Engineer: What surface does this nanobody cover?

Analyst: A patch of helices and loops on a DUF1871 domain-containing protein from Pseudomonadota. The structures and effects we discuss are all model predictions, untested by experiment.

Engineer: The target sequence is: MEENIKLIESLYKRISVILLNEWDPIGVQDFPEAFDEYDSYVAPLYKMLIDKKPLLDIFEYLVWAESEHMGLSTVDRQHTHLVAQKLKDLSG

The starting nanobody is: QLQLVESGGGLVQAGGSMRLSCAASGDIIRYIMGWHRQAPGKQRELVAKIANRLTLYDDSVKGRFTISRDNTKNTVYLQMNSLKVEDTAVYYCAAKSFRGKYYDYWGQGTQVTVSS

Folding the sequences together gives this model.
Amino acid sequence: MEENIKLIESLYKRISVILLNEWDPIGVQDFPEAFDEYDSYVAPLYKMLIDKKPLLDIFEYLVWAESEHMGLSTVDRQHTHLVAQKLKDLSG
Amino acid sequence: QLQLVESGGGLVQAGGSMRLSCAASGDIIRYIMGWHRQAPGKQRELVAKIANRLTLYDDSVKGRFTISRDNTKNTVYLQMNSLKVEDTAVYYCAAKSFRGKYYDYWGQGTQVTVSS
């Protein structure tokens, strides 16, 4: 149904906007050629929201992405927790 | 407070090269570091910026200038090649927090003069 596709695309877009504008652990939002840098995280987060995963699962995924996937030596866990909450709120 | 000190400016002939350095008083990993310049009678303009492995250049300097950084020395560099008279300006190092709108920390600037 076309309506369901538009709803899925809307949630994908809202996740993507939060990742770029709120999360942005490596400063991508200042580099327009790199705005797709976080695109690989959108589908896993979408699935977590659809599956009603708890806030902790979302938070730990973001921390993993920062430390293990992006290789950051330090993670601003307080900020990342706030971002996880914003993402979780999308499922509500 | 992050303090920034530029060095390496001076007089150079057109076609020549020059390397600017910007020493920071603290860790620069979590900042967007930028080089800006202001020519006489013109507004200050971004020349190049760097965050982690991402770089962005003004169209007027692409292919001629290279920004880089050494996180162990908390230093940012601007390698300027194929210099033109229109590159003459005071060059400023600046730092902006990730997700910030404005560069909050600025150096005093270093003069670059390109003679024909």
């Amino acid at each position: 149904m076309e309506e369901n596709i538009k709803l899925i695309e809307s949630l994908y877009k809202r996740i993507s906007v939060i990742l770029l504008n709120e999360w942005d652990p490596i400063g991508v939002q200042d580099f327009p050629e790199a705005f797709d840098e976080y695109d690989s995280y959108v589908a896993p987060l979408y699935k977590m929201l659809i599956d009603k995963k708890p806030l902790l699962d979302i938070f730990e995924y973001l921390v993993w992405a920062e430390s293990e996937h992006m290789g950051l030596s330090t993670v601003d866990r307080q900020h990342t927790h706030l971002v996880a909450q914003k993402l979780k709120d999308l499922s509500g | 407070q992050l303090q920034l000190v530029e060095s390496g400016g001076g007089l150079v002939q057109a076609g020549g090269s020059m390397r600017l350095s910007c020493a920071a008083s603290g860790d620069i990993i979590r900042y967007i570091m930028g080089w800006h310049r202001q020519a006489p009678g013109k507004q200050r303009e971004l020349v190049a910026k760097i965050a982690n492995r991402l770089t962005l250049y003004d169209d007027s300097v692409k292919g001629r200038f290279t920004i880089s950084r050494d996180n162990t020395k908390n230093t940012v560099y601007l390698q300027m090649n194929s210099l033109k008279v229109e590159d003459t300006a005071v060059y400023y190092c600046a730092a902006k927090s990730f997700r910030g709108k404005y560069y909050d920390y600025w150096g005093q600037g270093t003069q670059v003069t390109v003679s024909s």

Numbering is sequential along each chain, with no antibody scheme. Mutated positions are the binder's, and the residues they touch are the target's. Each candidate is compared with the parent, the best design so far.

Would R to G at position 30, F to Y at 98 and D to E at 104 hurt binding?

Analyst: Yes, they're predicted to hurt. Neither the start nor this candidate has a reliable pose, so contacts can't explain why.

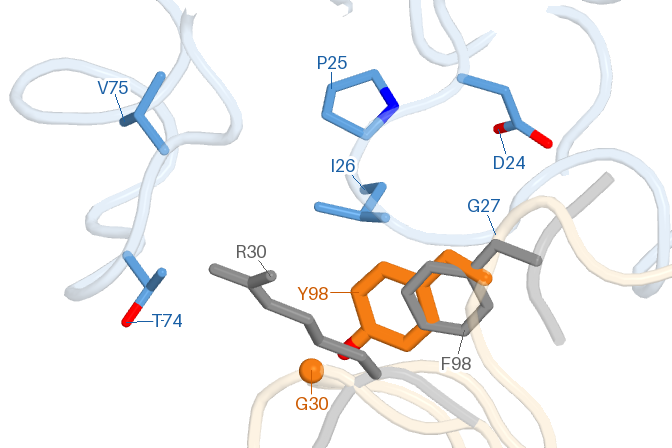
R to G at 30 and F to Y at 98 near target P25, I26 and T74, with old side chains gray, new ones orange and target residues blue. Throughout, dashed lines are the polar contacts of just the one model drawn; the text goes by what most predictions agree on, which may be fewer bonds.

Engineer: With R to S at position 30 and I to Y at 32, both in CDR1, is it a weaker or stronger partner?

Analyst: Weaker, the predictions suggest, again with no trustworthy pose to interpret.

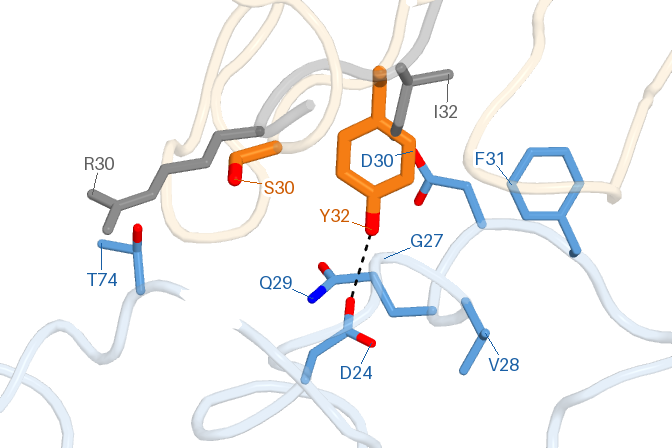
R to S at 30 and I to Y at 32 near target D30, F31 and T74.

Engineer: Is R to N at position 30, with N to I at 52 in CDR2, an upgrade or a downgrade?

Analyst: A predicted upgrade, and the new parent. A pose emerges: binder N30 hydrogen-bonds to target S73 and T74, while binder I52 rests against I26, M70 and L72. An amide suits those hydroxyls and isoleucine suits that greasy patch, so either mutation may contribute.

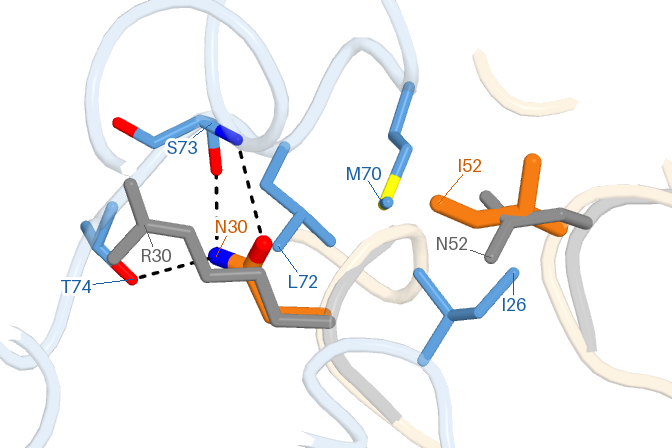
R to N at 30 and N to I at 52 near target I26, L72 and S73, with the old binder overlaid on the new pose.

Engineer: N to F at position 30 replaces that amide, and I to V at 50 trims a residue grazing F31. Keep or toss?

Analyst: Toss; predicted binding worsens sharply, and the pose becomes uncertain. Phenylalanine can't make the amide's hydrogen bonds, which probably contributes.

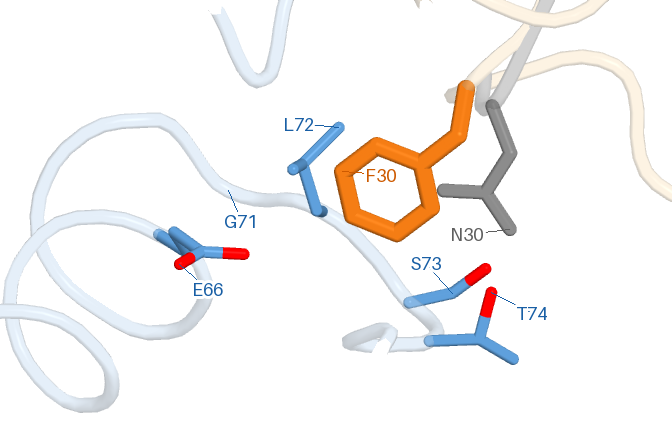
N to F at 30 near target S73 and T74, overlaid on the parent's pose.

Engineer: Take I to V at position 52, on the greasy patch, and L to N at 54, which touches V28, F31 and A34. Does that favour binding or disfavour it?

Analyst: Disfavours it, in the model. V52 keeps only I26 and N54 only F31, so thinner hydrophobic packing may be responsible.

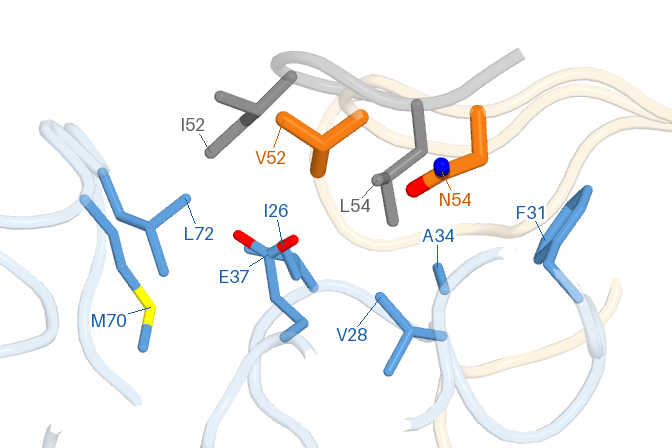
I to V at 52 and L to N at 54 near target I26, F31 and L72.

Engineer: Binder R53 forms a salt bridge with E37. Would R to S at position 53, with L to G at 54, hurt?

Analyst: No, no real effect is predicted, and the parent stays. G54 only grazes F31, but S53 touches I26 and hydrogen-bonds to its backbone, perhaps offsetting the losses.

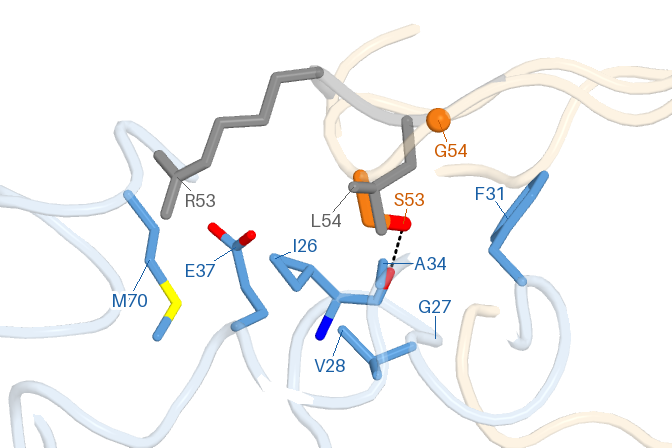
R to S at 53 and L to G at 54 near target I26, F31 and E37.

Engineer: Binder K49 touches target F31 and D30, salt-bridging the latter and bonding to its backbone. With K to E at position 49 and I to M at 52, weaker or stronger?

Analyst: Far weaker, by prediction, with no dependable pose. Glutamate may repel target D30, and flexible methionine may fit the greasy patch less well.

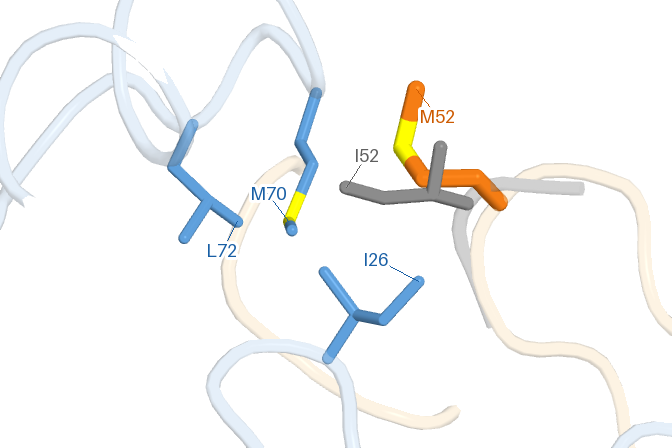
I to M at 52 near target I26, M70 and L72, overlaid on the parent's pose.

Engineer: Binder A51 touches F31, and R99 in CDR3 hydrogen-bonds to H79 and the W23 backbone. Is A to P at position 51, with R to G at 99, an upgrade or a downgrade?

Analyst: A large predicted downgrade, without a clear pose. Glycine can't replace arginine's bonds, and proline may distort CDR2.

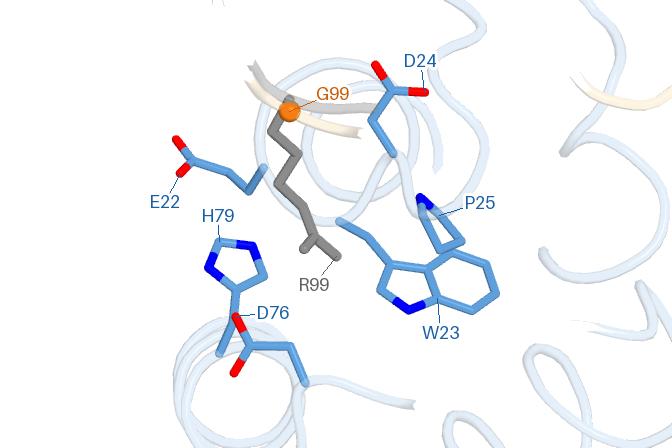
R to G at 99 near target W23 and H79, overlaid on the parent's pose.

Engineer: L to V at position 54, against V28, F31 and A34, plus T to F at 55, which grazes F31: keep or toss?

Analyst: Toss; modelled binding worsens. V54 loses V28, F55 adds little, and binder K49 loses its salt bridge. Nothing seems to compensate.

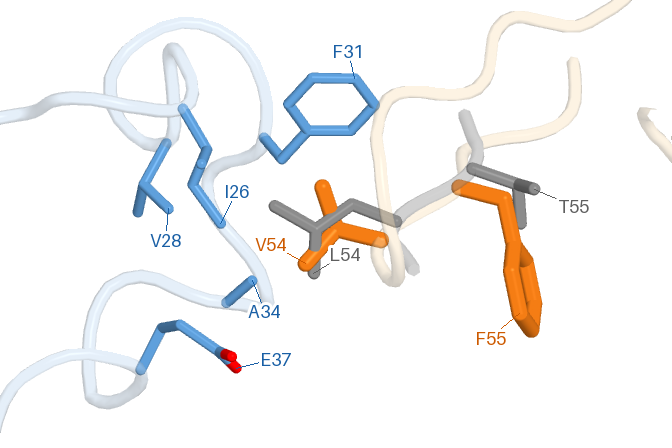
L to V at 54 and T to F at 55 near target V28, F31 and A34.

Engineer: Does K to N at position 49, with A to L at 51, favour binding or disfavour it? Both old residues touch F31.

Analyst: Strongly disfavours it, by prediction, and no pose is convincing. Asparagine may lack lysine's reach, while leucine may crowd F31.

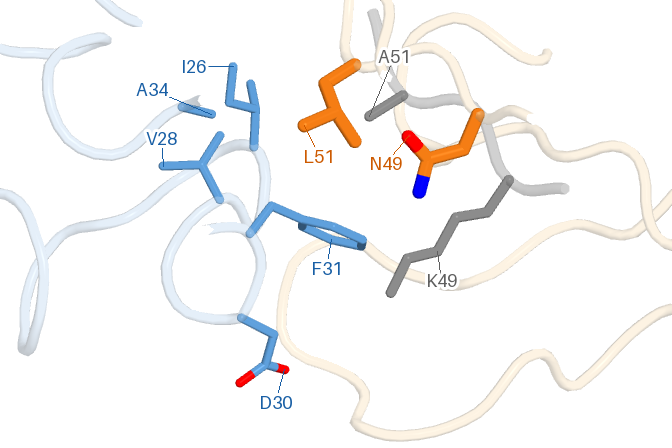
K to N at 49 and A to L at 51 near target D30 and F31.

Engineer: Binder D27 hydrogen-bonds to S73, L56 touches F31, and F98 covers P25, I26, G27 and L72. Would D to T at position 27, L to D at 56 and F to P at 98 hurt?

Analyst: No, they're expected to help, actually, and this becomes the parent. T27 only grazes S73, D56 still touches F31, and P98 keeps P25 and I26. Binder K49 loses its salt bridge, but I29 gains S73, and N30 gains L72 and a bond to the T74 backbone. Less bulk at 98 may let CDR1 settle closer.

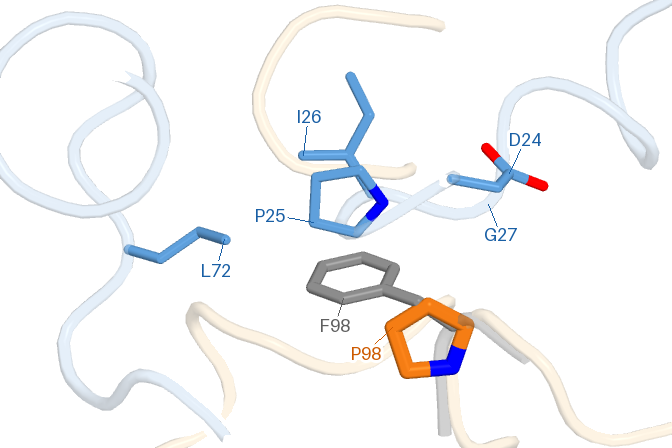
F to P at 98 near target P25, I26 and L72.

Engineer: From those contacts, do T to D at position 27 and P to A at 98 make a weaker or stronger partner?

Analyst: Stronger, it appears from the model, so both carry forward. D27 regains its hydrogen bond to S73, while A98 touches only I26. The restored bond is a plausible cause, though neither mutation is isolated.

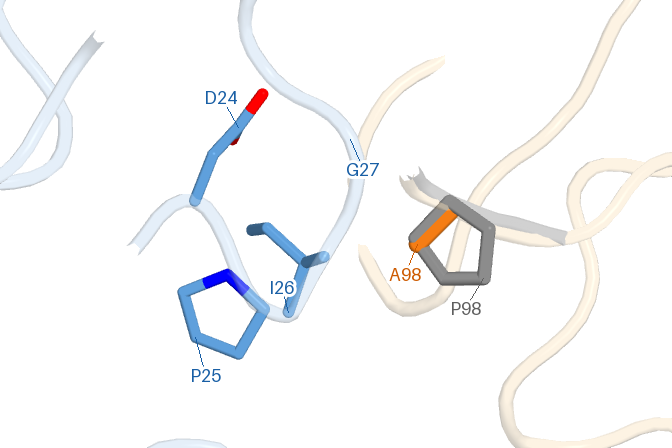
P to A at 98 near target P25 and I26.

Engineer: R to L at position 53, T to I at 55 and A to S at 98 alter contacts with E37, F31 and I26, respectively. Upgrade or downgrade?

Analyst: A computed downgrade. L53 and S98 touch I26, S98 bonds to the P25 backbone, and I55 merely brushes F31. Losing the salt bridge with no polar replacement at 53 may outweigh the gains.

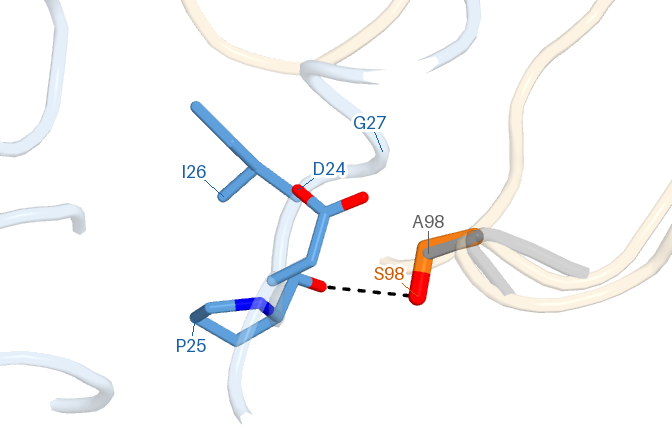
A to S at 98 near target P25 and I26.

Engineer: D to Y at position 27, R to Q at 53 and L to F at 54 alter the S73 bond, the E37 bridge and the packing around V28. Keep or toss?

Analyst: Toss; predicted binding falls steeply. Y27 only skims S73, Q53 has no stable partner, and F54 trades V28 for E37. Binder N30 also loses L72, and I52 loses a contact with G71. Lost polar bonds and added bulk may both matter.

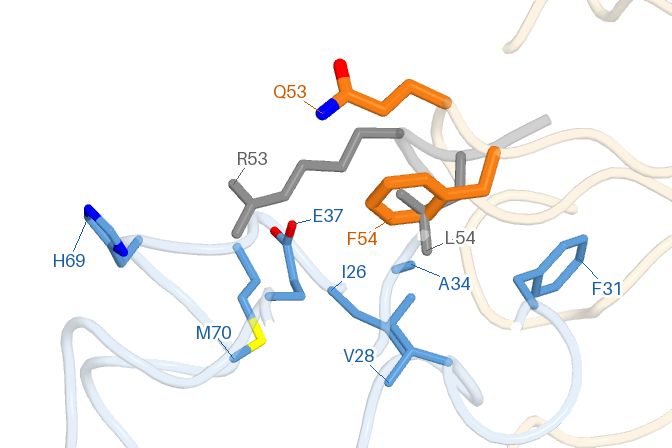
R to Q at 53 and L to F at 54 near target F31, A34 and E37.

Engineer: Binder N30 holds S73 and T74, I52 touches I26, G71 and L72, and A98 touches I26. Do N to D at position 30, I to G at 52 and A to P at 98 favour binding or disfavour it?

Analyst: Disfavour it, as modelled. The aspartate keeps the hydrogen bonds and P98 adds P25, but G52 makes no lasting contact, so the missing isoleucine is the likeliest cause.

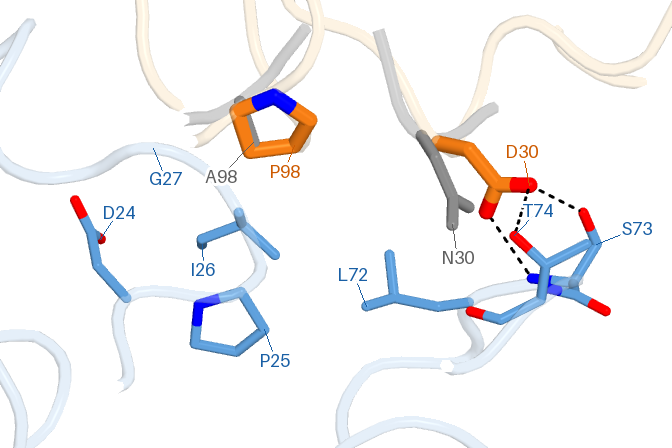
N to D at 30 and A to P at 98 near target P25, S73 and T74.

Engineer: Would L to F at position 54 and D to Y at 56, both on F31, plus A to Y at 98, on I26, hurt?

Analyst: Yes, they're predicted to hurt badly. F54 and Y98 touch more of the target, Y56 keeps F31, and binder K49 regains its salt bridge. Yet binder I29, N30 and I52 lose packing along target G71 to S73, as though the rings push that loop away.

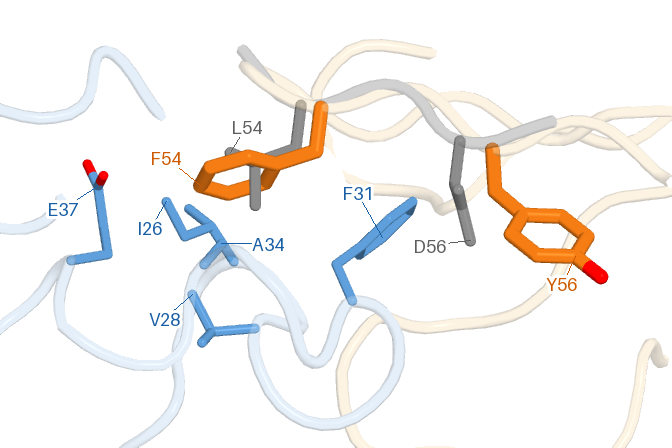
L to F at 54 and D to Y at 56 near target V28, F31 and A34.

Engineer: R to G at position 53, D to E at 56 and A to Y at 98 replace partners of E37, F31 and I26. Weaker or stronger?

Analyst: Much weaker, the model suggests. G53 loses contact, E56 keeps F31, and Y98 spreads across P25, I26, G27 and L72. CDR1 again loses contacts, consistent with bulk at 98 interfering.

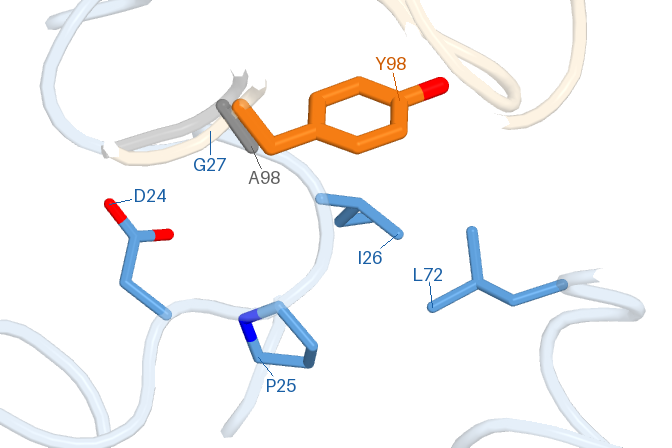
A to Y at 98 near target P25, I26 and L72.

Engineer: Is I to Q at position 29, against L72 and S73, with A to T at 98, against I26, an upgrade or a downgrade?

Analyst: A predicted downgrade. Q29 and T98 bond to the backbones of G71 and P25, respectively, but Q29 loses L72. The new bonds may not repay the cost of burying polar groups.

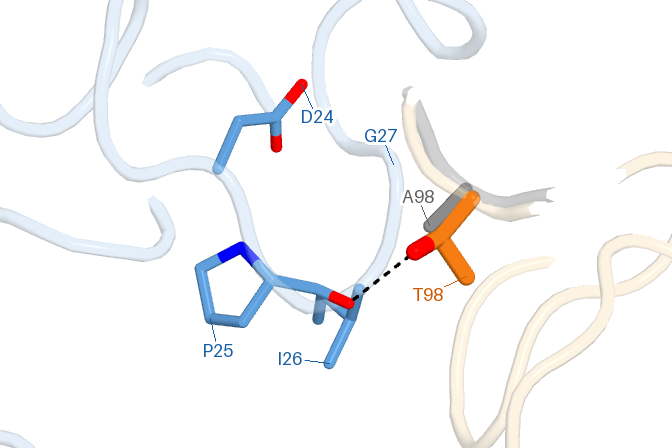
A to T at 98 near target P25 and I26.

Engineer: Which design ranks best overall?

Analyst: The one differing from the start by N30, I52, D56 and A98. Its predicted binding is far better, with moderate confidence in the interface. Its sequence is: QLQLVESGGGLVQAGGSMRLSCAASGDIINYIMGWHRQAPGKQRELVAKIAIRLTDYDDSVKGRFTISRDNTKNTVYLQMNSLKVEDTAVYYCAAKSARGKYYDYWGQGTQVTVSS

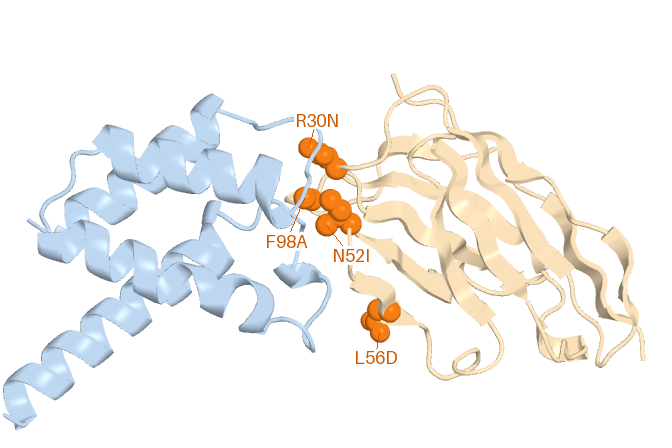
The whole complex, with the target pale blue, the binder pale orange and side chains that differ from the start as orange spheres.

Engineer: What does this target want from a binder?

Analyst: Mutations come in groups here, so individual roles are inferred. The predictions favour short hydrogen-bonding side chains, binder D27 and N30, at target S73 and T74, with branched hydrophobic I29 and I52 against L72. Binder I32, K49, A51, L54 and D56 surround target F31. Binder K49 and K96 engage target D30, and the long R99 reaches W23 and H79. Binder R53 pairs with E37, although serine there with glycine at 54 does about as well in an earlier parent.

They also favour a small, nonpolar residue at 98, and disfavour candidates with rings at 54 or 98, a shortened side chain at 52, or replacements at 49, 51 or 99. Extra contacts seem not to pay when they loosen the hold on the target's loop from G71 to T74.